Design review of a minibinder against an Arthrobacter YlxR domain-containing protein

Target, a YlxR domain-containing protein from Arthrobacter: MAAPTSAPLRTCVGCRRRETQDQLIRLATVTSDAGENLVVVDARRRVGGRGAWLHPTTECLALAQRKRAFARAFRSAVVSDGLEEKLAPHSVPTGAETPQGTTVLSESGSEI

Starting minibinder: MTLKEVFEEFIEDSKENIEYYEKRFENMSEDEWRDFENFVIIYFDIYVLDKYPEYEDEADKFIDKMDKFFNKNRLKRYELKSAYEVLRLIEKLA

Modelled complex:
């Protein structure tokens, strides 16, 4: 017989793996002034209503969007565009910037 | 295999999570009740998509009935006695 149950597991709506909830972010919806249901990160769990849980990675976000998991989870049409940028505090930025130089800052161009 | 049997399988697979809600059922806040609603609806949908994708459309209709059940009972949730009672009532909607 296992020990008494611990805190509940959540399932990532993208990759579908079960995790403790501290491994995931909670997503919820808010209605915009224009009447759209926007998917937002609900870090404080203040937003009422239905929530979904997601690994804060672009891979899991893309899986959820491709599978239309947010519309299913929230039982409505939702806007999840732009969530990638809202995940940025939890992800390593992988900008496409070319390395600008070696290890030192270039001296600022004077003249011109 | 019926959708009702898929739901029963999901319940058994999720027994530890359901016991979490069962132990606190009588004292759940509105937020905790919504967590329970979300658990049942969202993770059953994920379970179906993962193990029984051929049931996707049928499960979608069943989940709509679950949503209506939870909306109807949210204000009177204290009349329900246990998480398992709720799950049995929901199963009848399948």
């Amino acid at each position: 017989m296992a020990a008494p149950t611990s805190a509940p597991l959540r399932t990532c709506v993208g990759c579908r793996r079960r995790e403790t909830q501290d491994q995931l972010i909670r997503l919820a919806t808010v209605t915009s002034d224009a009447g759209e249901n926007l998917v937002v990160v609900d870090a404080r769990r203040r937003v009422g209503g239905r929530g979904a849980w997601l690994h804060p990675t672009t891979e899991c976000l893309a899986l959820a969007q491709r599978k239309r998991a947010f519309a299913r989870a929230f039982r409505s049409a939702v806007v999840s565009d732009g969530l990638e940028e809202k995940l940025a505090p939890h992800s390593v930025p992988t900008g496409a910037e070319t390395p600008q130089g070696t290890t030192v800052l270039s001296e600022s161009g004077s003249e011109i | 295999m019926t959708l009702k049997e898929v739901f029963e399988e999901f319940i058994e697979d999720s027994k530890e999570n359901i016991e979490y809600y069962e132990k606190r059922f009588e004292n759940m806040s509105e937020d905790e009740w919504r967590d329970f609603e979300n658990f049942v609806i969202i993770y059953f949908d994920i379970y179906v998509l993962d193990k029984y994708p051929e049931y996707e459309d049928e499960a979608d209709k069943f989940i709509d009935k679950m949503d209506k059940f939870f909306n109807k009972n949210r204000l009177k949730r204290y009349e329900l006695k246990s998480a398992y009672e709720v799950l049995r009532l929901i199963e009848k909607l399948a």

All structures and binding outcomes here were computed, and none was measured in an experiment.

Trial 1 applied Y21F+D35F to the starting design, the first baseline. Binder Y21, in helix 1, had grazed target R10, and D35, in helix 2, had formed a salt bridge with it. Predicted binding fell sharply. The variant could not be placed reliably on the target, possibly because phenylalanine cannot replace an acid's attraction to arginine.

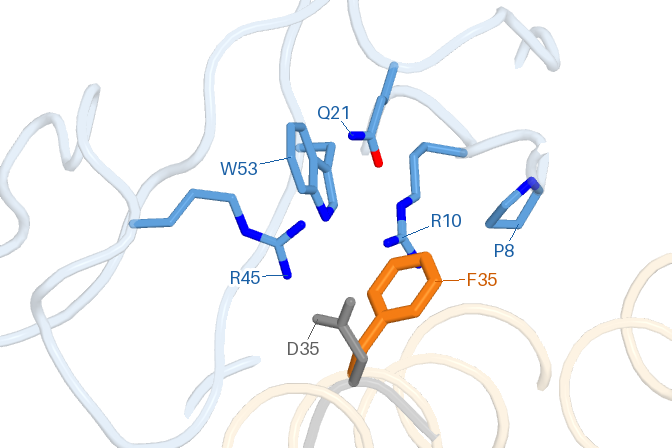
D35F near target R10, R45 and W53, with the variant laid onto the earlier pose (old side chain gray, new one orange, target residues blue). The close-ups each come from a single predicted structure, whose polar contacts are dashed; some don't hold up in repeat predictions, and the text doesn't count them.

Trial 2 made N38D+D45Q in helix 2, where N38 had rested against target R50 and D45 had paired with target R72. Modelled engagement stayed about the same. D38 gained a salt bridge to target R26 and a hydrogen bond to the target's G51 backbone, while Q45 touched R72 without a charge pair. Gain and loss may have cancelled.

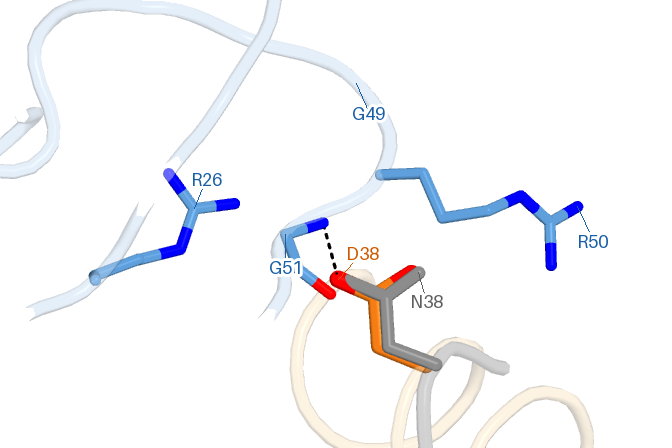
N38D beside target R26, R50 and G51.

Trial 3 combined E19N+D45T, changing a helix 1 residue with no lasting contact and the same partner of target R72. Predicted binding strength seemed level with the baseline. T45 still lay against R72, suggesting that this salt bridge was dispensable, perhaps because binder E56 and D60 also paired with that arginine.

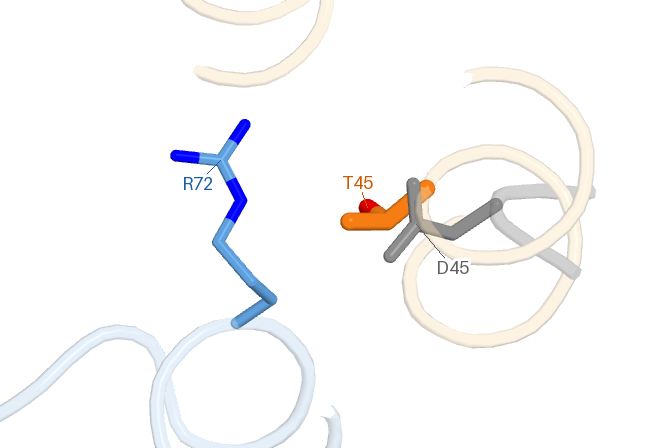
D45T beside target R72.

Trial 4 introduced D35E+N38L+D45E+L49M along helix 2. D35 had contacted target R10, N38 target R50, and both D45 and L49 target R72. The computed call was a steep drop in binding. No dependable pose emerged, so contacts offered no explanation, though leucine removed a polar group facing a charged surface.

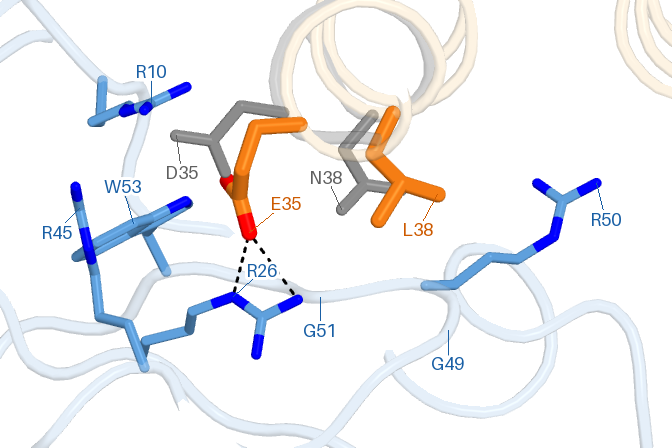
N38L and D35E among target R10, R26, R45 and R50.

Trial 5 paired D31F+N38D in helix 2. D31 had made no persistent contact, and N38 had leaned on target R50. Predicted engagement intensified, and the variant became the baseline. F31 packed against target R26 and R45, while D38 paired with R50 and hydrogen-bonded to the target's G51 backbone. Aromatic rings pack well against arginines and acids offset their charge, so both edits may have helped.

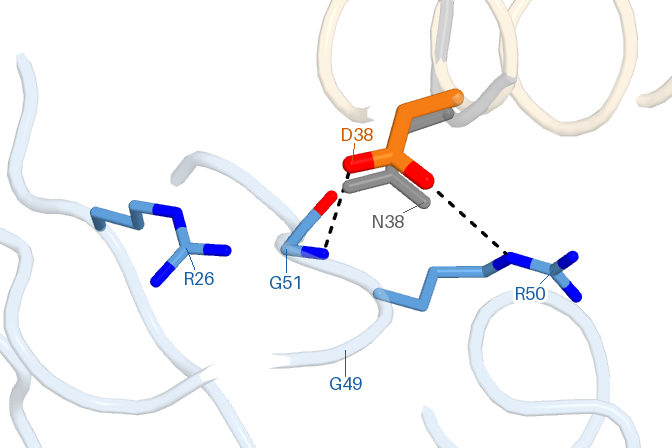
N38D with target R26, G49, R50 and G51.

Trial 6 spread N17V+L49A+E56Y+I63E over three helices. N17 had touched target P8 and hydrogen-bonded to the target's L9 backbone; L49 had packed against target R16 and R72, E56 had paired with R72, and I63 had met target R75. Predicted binding was lower than the baseline's. V17 touched target R18 instead, A49 and Y56 lay against R72, and E63 paired with target R50 and R75. Binder D38 lost its R50 bridge and Y20 some packing, losses that perhaps outweighed the new pairs.

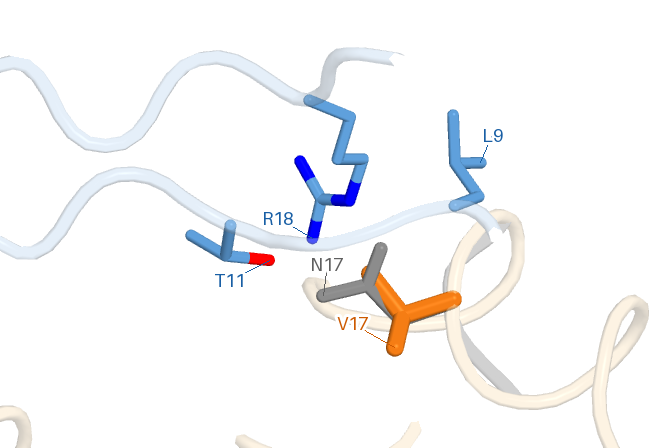
N17V near target L9, T11 and R18, with the old binder laid onto the new pose.

Trial 7 tested S14N+D35E. S14, in helix 1, had brushed target R18, and D35 had paired with target R10. The prediction for binding was flat. E35 reached both R10 and target R45, but N14 made no stable contact and binder D13 lost its R18 bridge. The longer acid appeared to be tolerated.

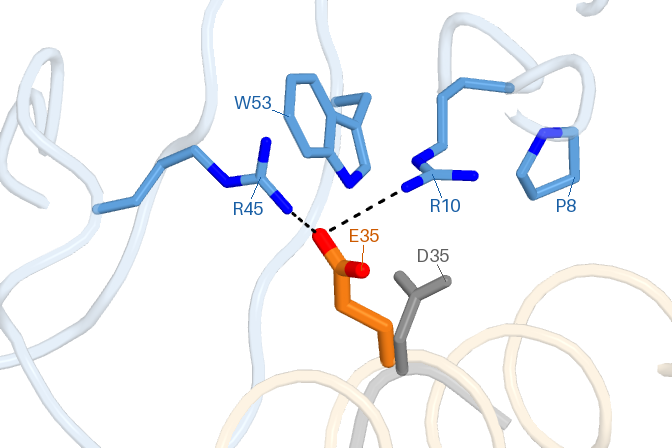
D35E near target R10, R45 and W53.

Trial 8 made D35Y+Y43F+L49E+D67E. D35 and helix 3's D67 had paired with target R10 and R50 respectively, and L49 had touched target R16 and R72. Y43, in helix 2, had packed against R10 and hydrogen-bonded to the target's T11 backbone. Modelled engagement waned severely, leaving no trustworthy pose. Removing both an acid and a hydroxyl near R10 was one plausible cause.

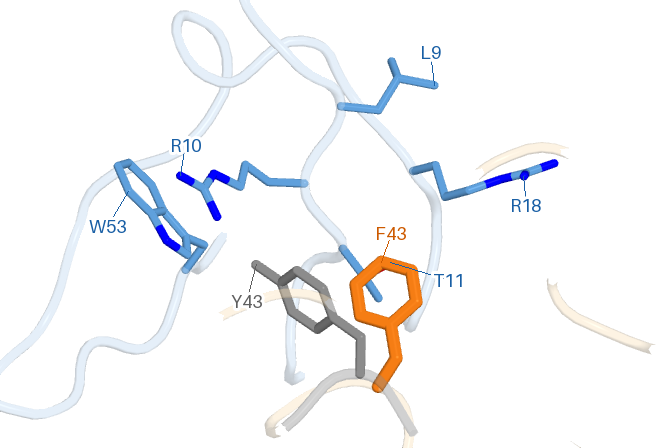
Y43F near target R10, T11 and W53.

Trial 9 brought together N17F+Y20M+D35Q+Y43H. In helix 1, N17 and Y20 had covered target S6 through L9, while D35 and Y43 had held target R10 and T11. Computed binding strength was far below the baseline's. The pose was uncertain, perhaps because every edit disturbed the same stretch of target.

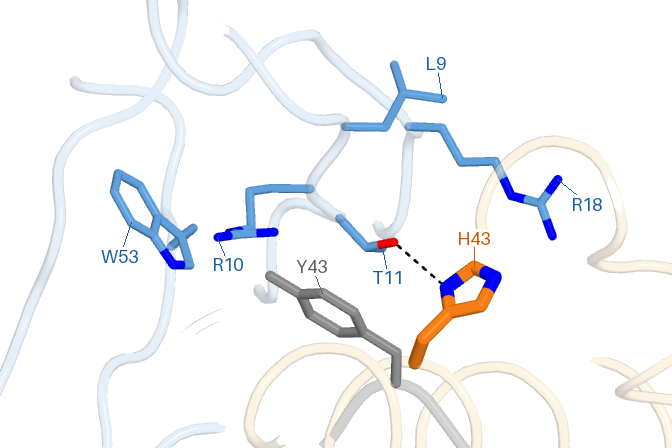
Y43H near target L9, R10 and T11.

Trial 10 put S14W+N17L into helix 1, replacing light contact with target R18 and contacts with target P8 and L9. Predicted binding was down by a wide margin, with no settled pose. Leucine's side chain cannot hydrogen-bond to backbone, and tryptophan may have crowded the site.

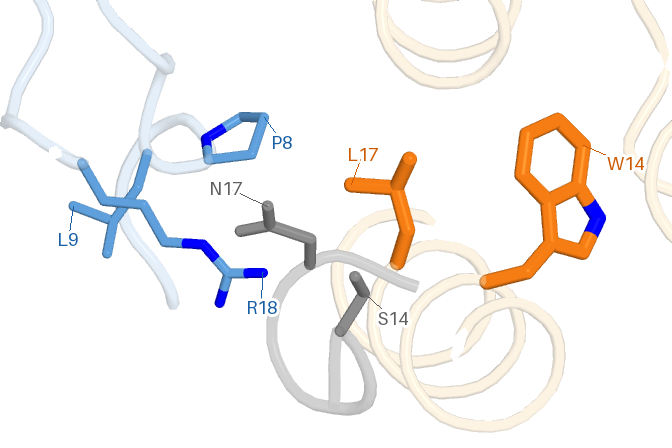
N17L and S14W near target P8, L9 and R18, with the variant laid onto the earlier pose.

Trial 11 applied F31D+R34E+D64E+D67N. F31 had packed against target R26 and R45, binder R34 had skimmed target G49, and helix 3's D64 and D67 had paired with target R75 and R50 respectively. Predicted engagement waned. D31 kept contact with R45, E34 hydrogen-bonded to G49 and N67 to R50, and E64 lost steady contact. The new hydrogen bonds apparently did not make up for the ring and salt bridges.

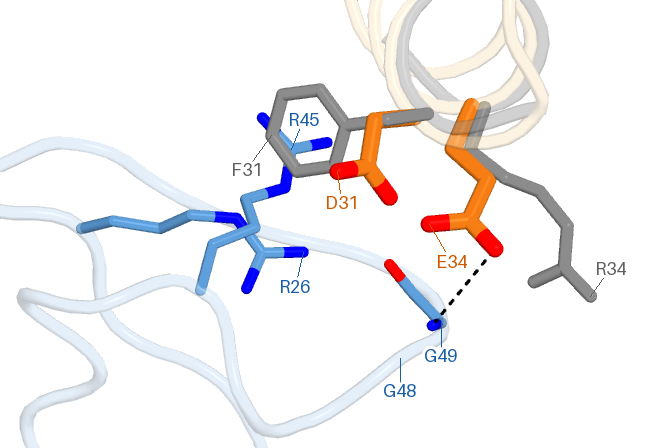
R34E and F31D beside target R26, R45 and G49.

Trial 12 tested Y20Q+L49D. Y20 had lain along the target's S6 to P8 loop, and L49 against target R16 and R72. Expected binding was much weaker than the baseline's. No reliable complex was found, but both edits exchanged packing surface for polar groups, which may explain the loss.

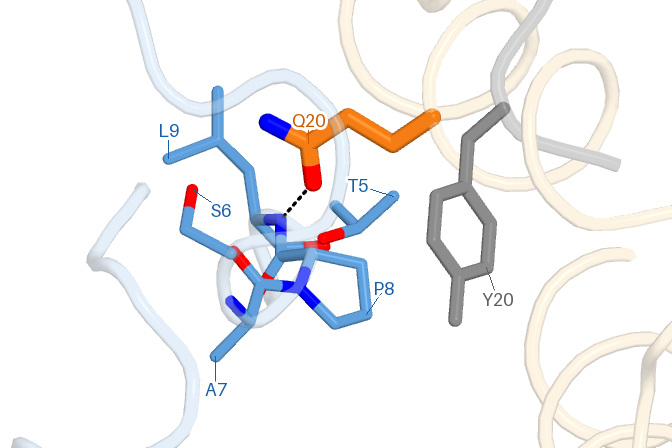
Y20Q along target T5 through L9.

Trial 13 made D45Q+I46D+L49W+D50Y in helix 2. I46 had nestled against target T11, V13 and R16, and the others had met target R72, R16 or both. The computed call was a large loss of binding, and the pose was unresolved. Putting a charge into I46's packing site was one suspect.

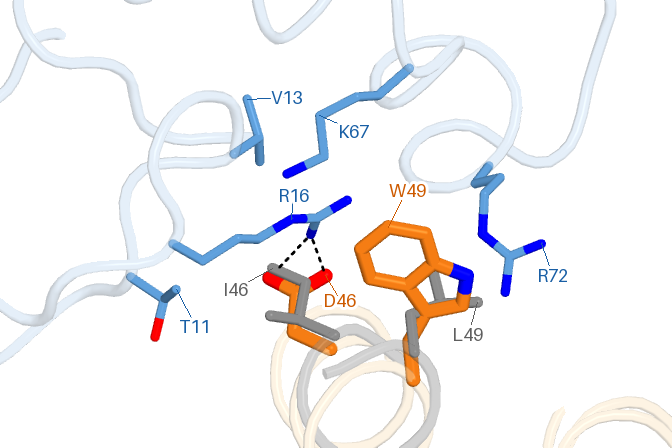
I46D and L49W among target T11, V13, R16, K67 and R72.

Trial 14 took only L49W+D50Y, changing the leucine against target R16 and R72 and an aspartate at the edge of R16. Modelled engagement again waned greatly. W49 packed against target K67 and R72, and Y50 against R16, but binder N17, F31 and D38 each lost contacts. This pair was harmful even without I46D, perhaps because its bulk shifted the binder.

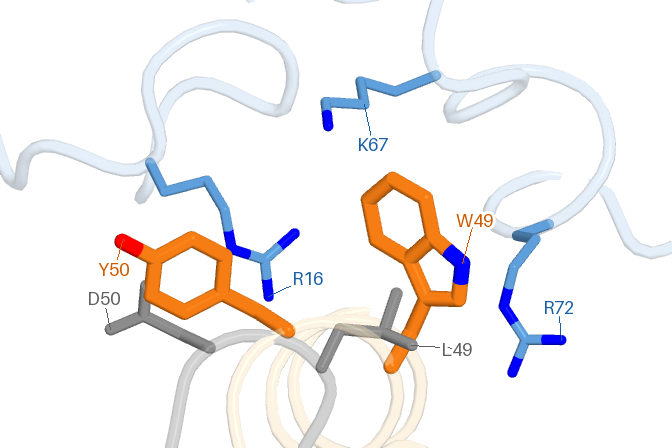
L49W and D50Y beside target R16, K67 and R72.

Trial 15 combined D13M+S14Y+L49D+D67Q. In helix 1, D13 had paired with target R18 and S14 had grazed it; L49 had touched target R16 and R72, and D67 had paired with target R50. Predicted binding strength seemed far lower than the baseline's. With no credible pose, the removed acids and leucine remained only possible causes.

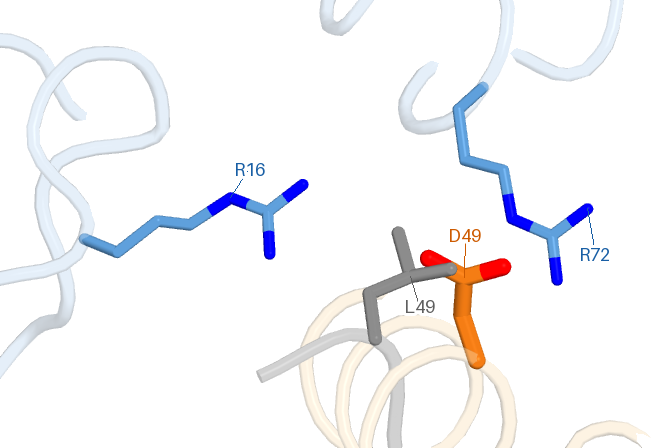
L49D beside target R16 and R72.

Trial 16 applied F31D+D38N+L49W+L75F. It reverted the residues facing target R26, R45 and R50, enlarged the leucine beside target R72, and changed a binder loop residue without steady contact. Predicted binding was down. D31 held no lasting contact, N38 only skimmed target G49 to G51, W49 met target K67 and R72, and F75 stayed uninvolved. This was consistent with F31 and D38 being useful, although L49W could have shared the blame.

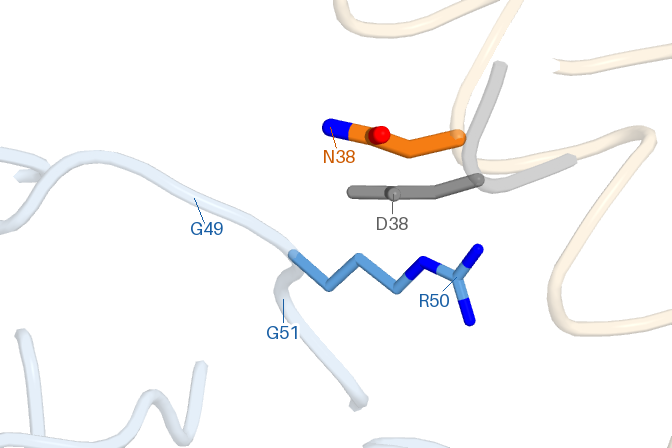
D38N beside target G49, R50 and G51.

Trial 17 made S14N+N17T+D35E+D50V. S14 and D50 had lightly touched target R18 and R16 respectively, N17 had met target P8 and L9, and D35 had paired with target R10. Modelled engagement intensified, making this the baseline. N14 hydrogen-bonded to R18, T17 kept P8, E35 kept R10, and V50 grazed R16. Since S14N+D35E had been neutral, the gain probably needed one or both of the compact, branched residues, though the contacts did not show why.

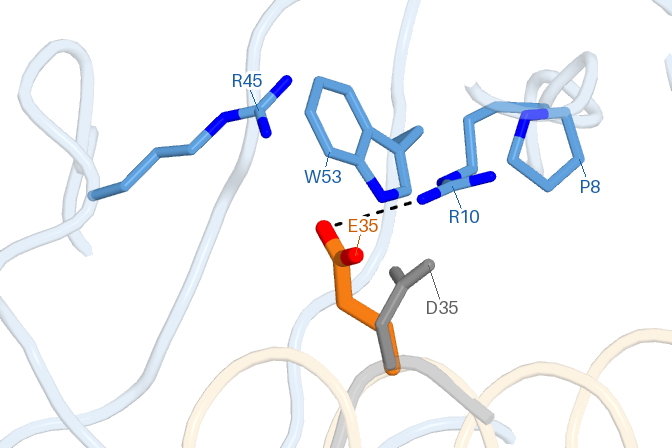
D35E with target P8, R10, R45 and W53.

Trial 18 tested I11L+D38Q+D60S+E79R. D38 had paired with target R50 and helix 3's D60 with target R75, while I11 in helix 1 and E79 in a loop had no regular partners. Predicted binding was far weaker than the baseline's. Q38 kept the hydrogen bond to target G51 but lost R50, S60 scarcely reached R75, and the other two stayed out of contact. Losing those two acids was the likeliest reason.

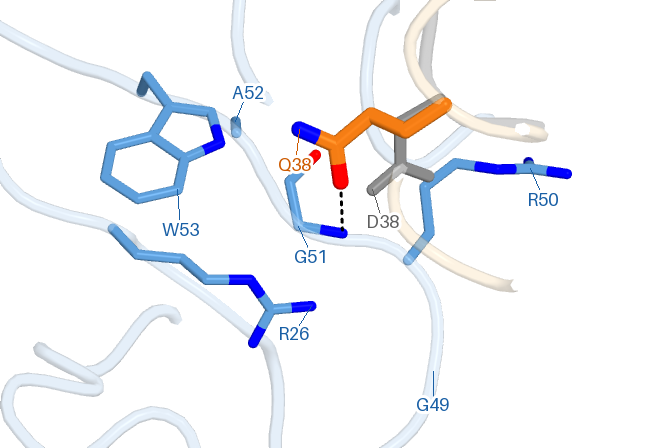
D38Q among target R26, R50, G51 and W53.

Trial 19 paired Y43D+A59L. Y43 had packed against target R10 and T11 and hydrogen-bonded to T11's backbone; A59, in helix 3, had no sustained contact. Predicted binding rose sharply, and both edits were kept. D43 retained those contacts and added a salt bridge to R10 and another hydrogen bond to T11, while L59 only brushed target R72. Binder T17 also gained a hydrogen bond to target L9, and E35 a bridge to target R26. The contacts pointed toward the aspartate, but neither edit was tested alone.

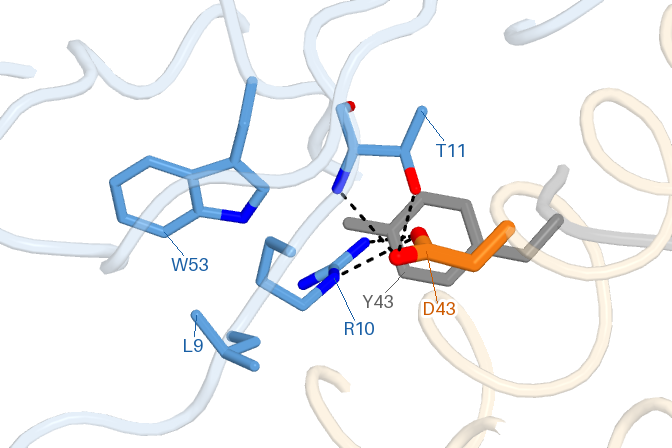
Y43D near target L9, R10, T11 and W53.

The best design came from trial 19 and carried S14N+N17T+D31F+D35E+N38D+Y43D+D50V+A59L. It was predicted, with a confidently modelled interface, to bind far better than the start.

Final sequence: MTLKEVFEEFIEDNKETIEYYEKRFENMSEFEWREFEDFVIIDFDIYVLVKYPEYEDELDKFIDKMDKFFNKNRLKRYELKSAYEVLRLIEKLA

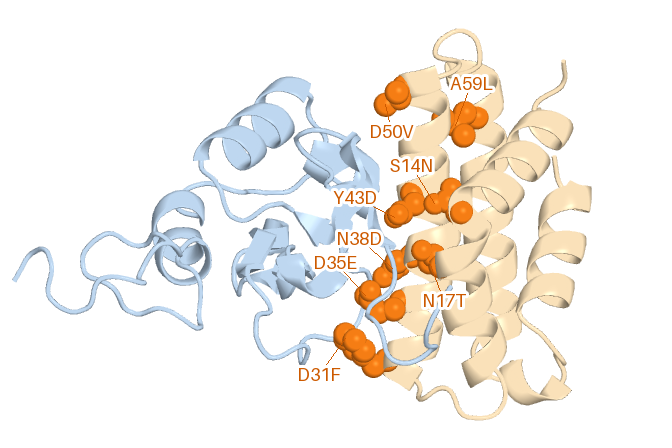
The whole final complex, with the target pale blue, the binder pale orange and side chains that differ from the start as orange spheres.

The predictions favored a binder that met this arginine-rich target with well-placed acids. In helix 2, these were E35 and D43 at target R10, and D38 at target R50. In helix 3, E56, D60, D64 and D67 covered target R72, R75 and R50, whereas the charge at binder position 45 seemed optional. Packing came from an aromatic at binder position 31, from I42, I46 and L49, and from Y20 along the target's S6 to P8 loop. Small polar residues suited binder positions 14 and 17.

The predictions disfavored variants with no acid at binder position 35, those that gave up D38, those with hydrophobic or aromatic residues at 14 or 17, and every one that replaced Y20 or L49. Acids did not suit every site near an arginine, since variants placing them at 46 or 49 fared badly, as did those with phenylalanine or histidine at 43. All edits came in groups, so these preferences for single positions remained inferences.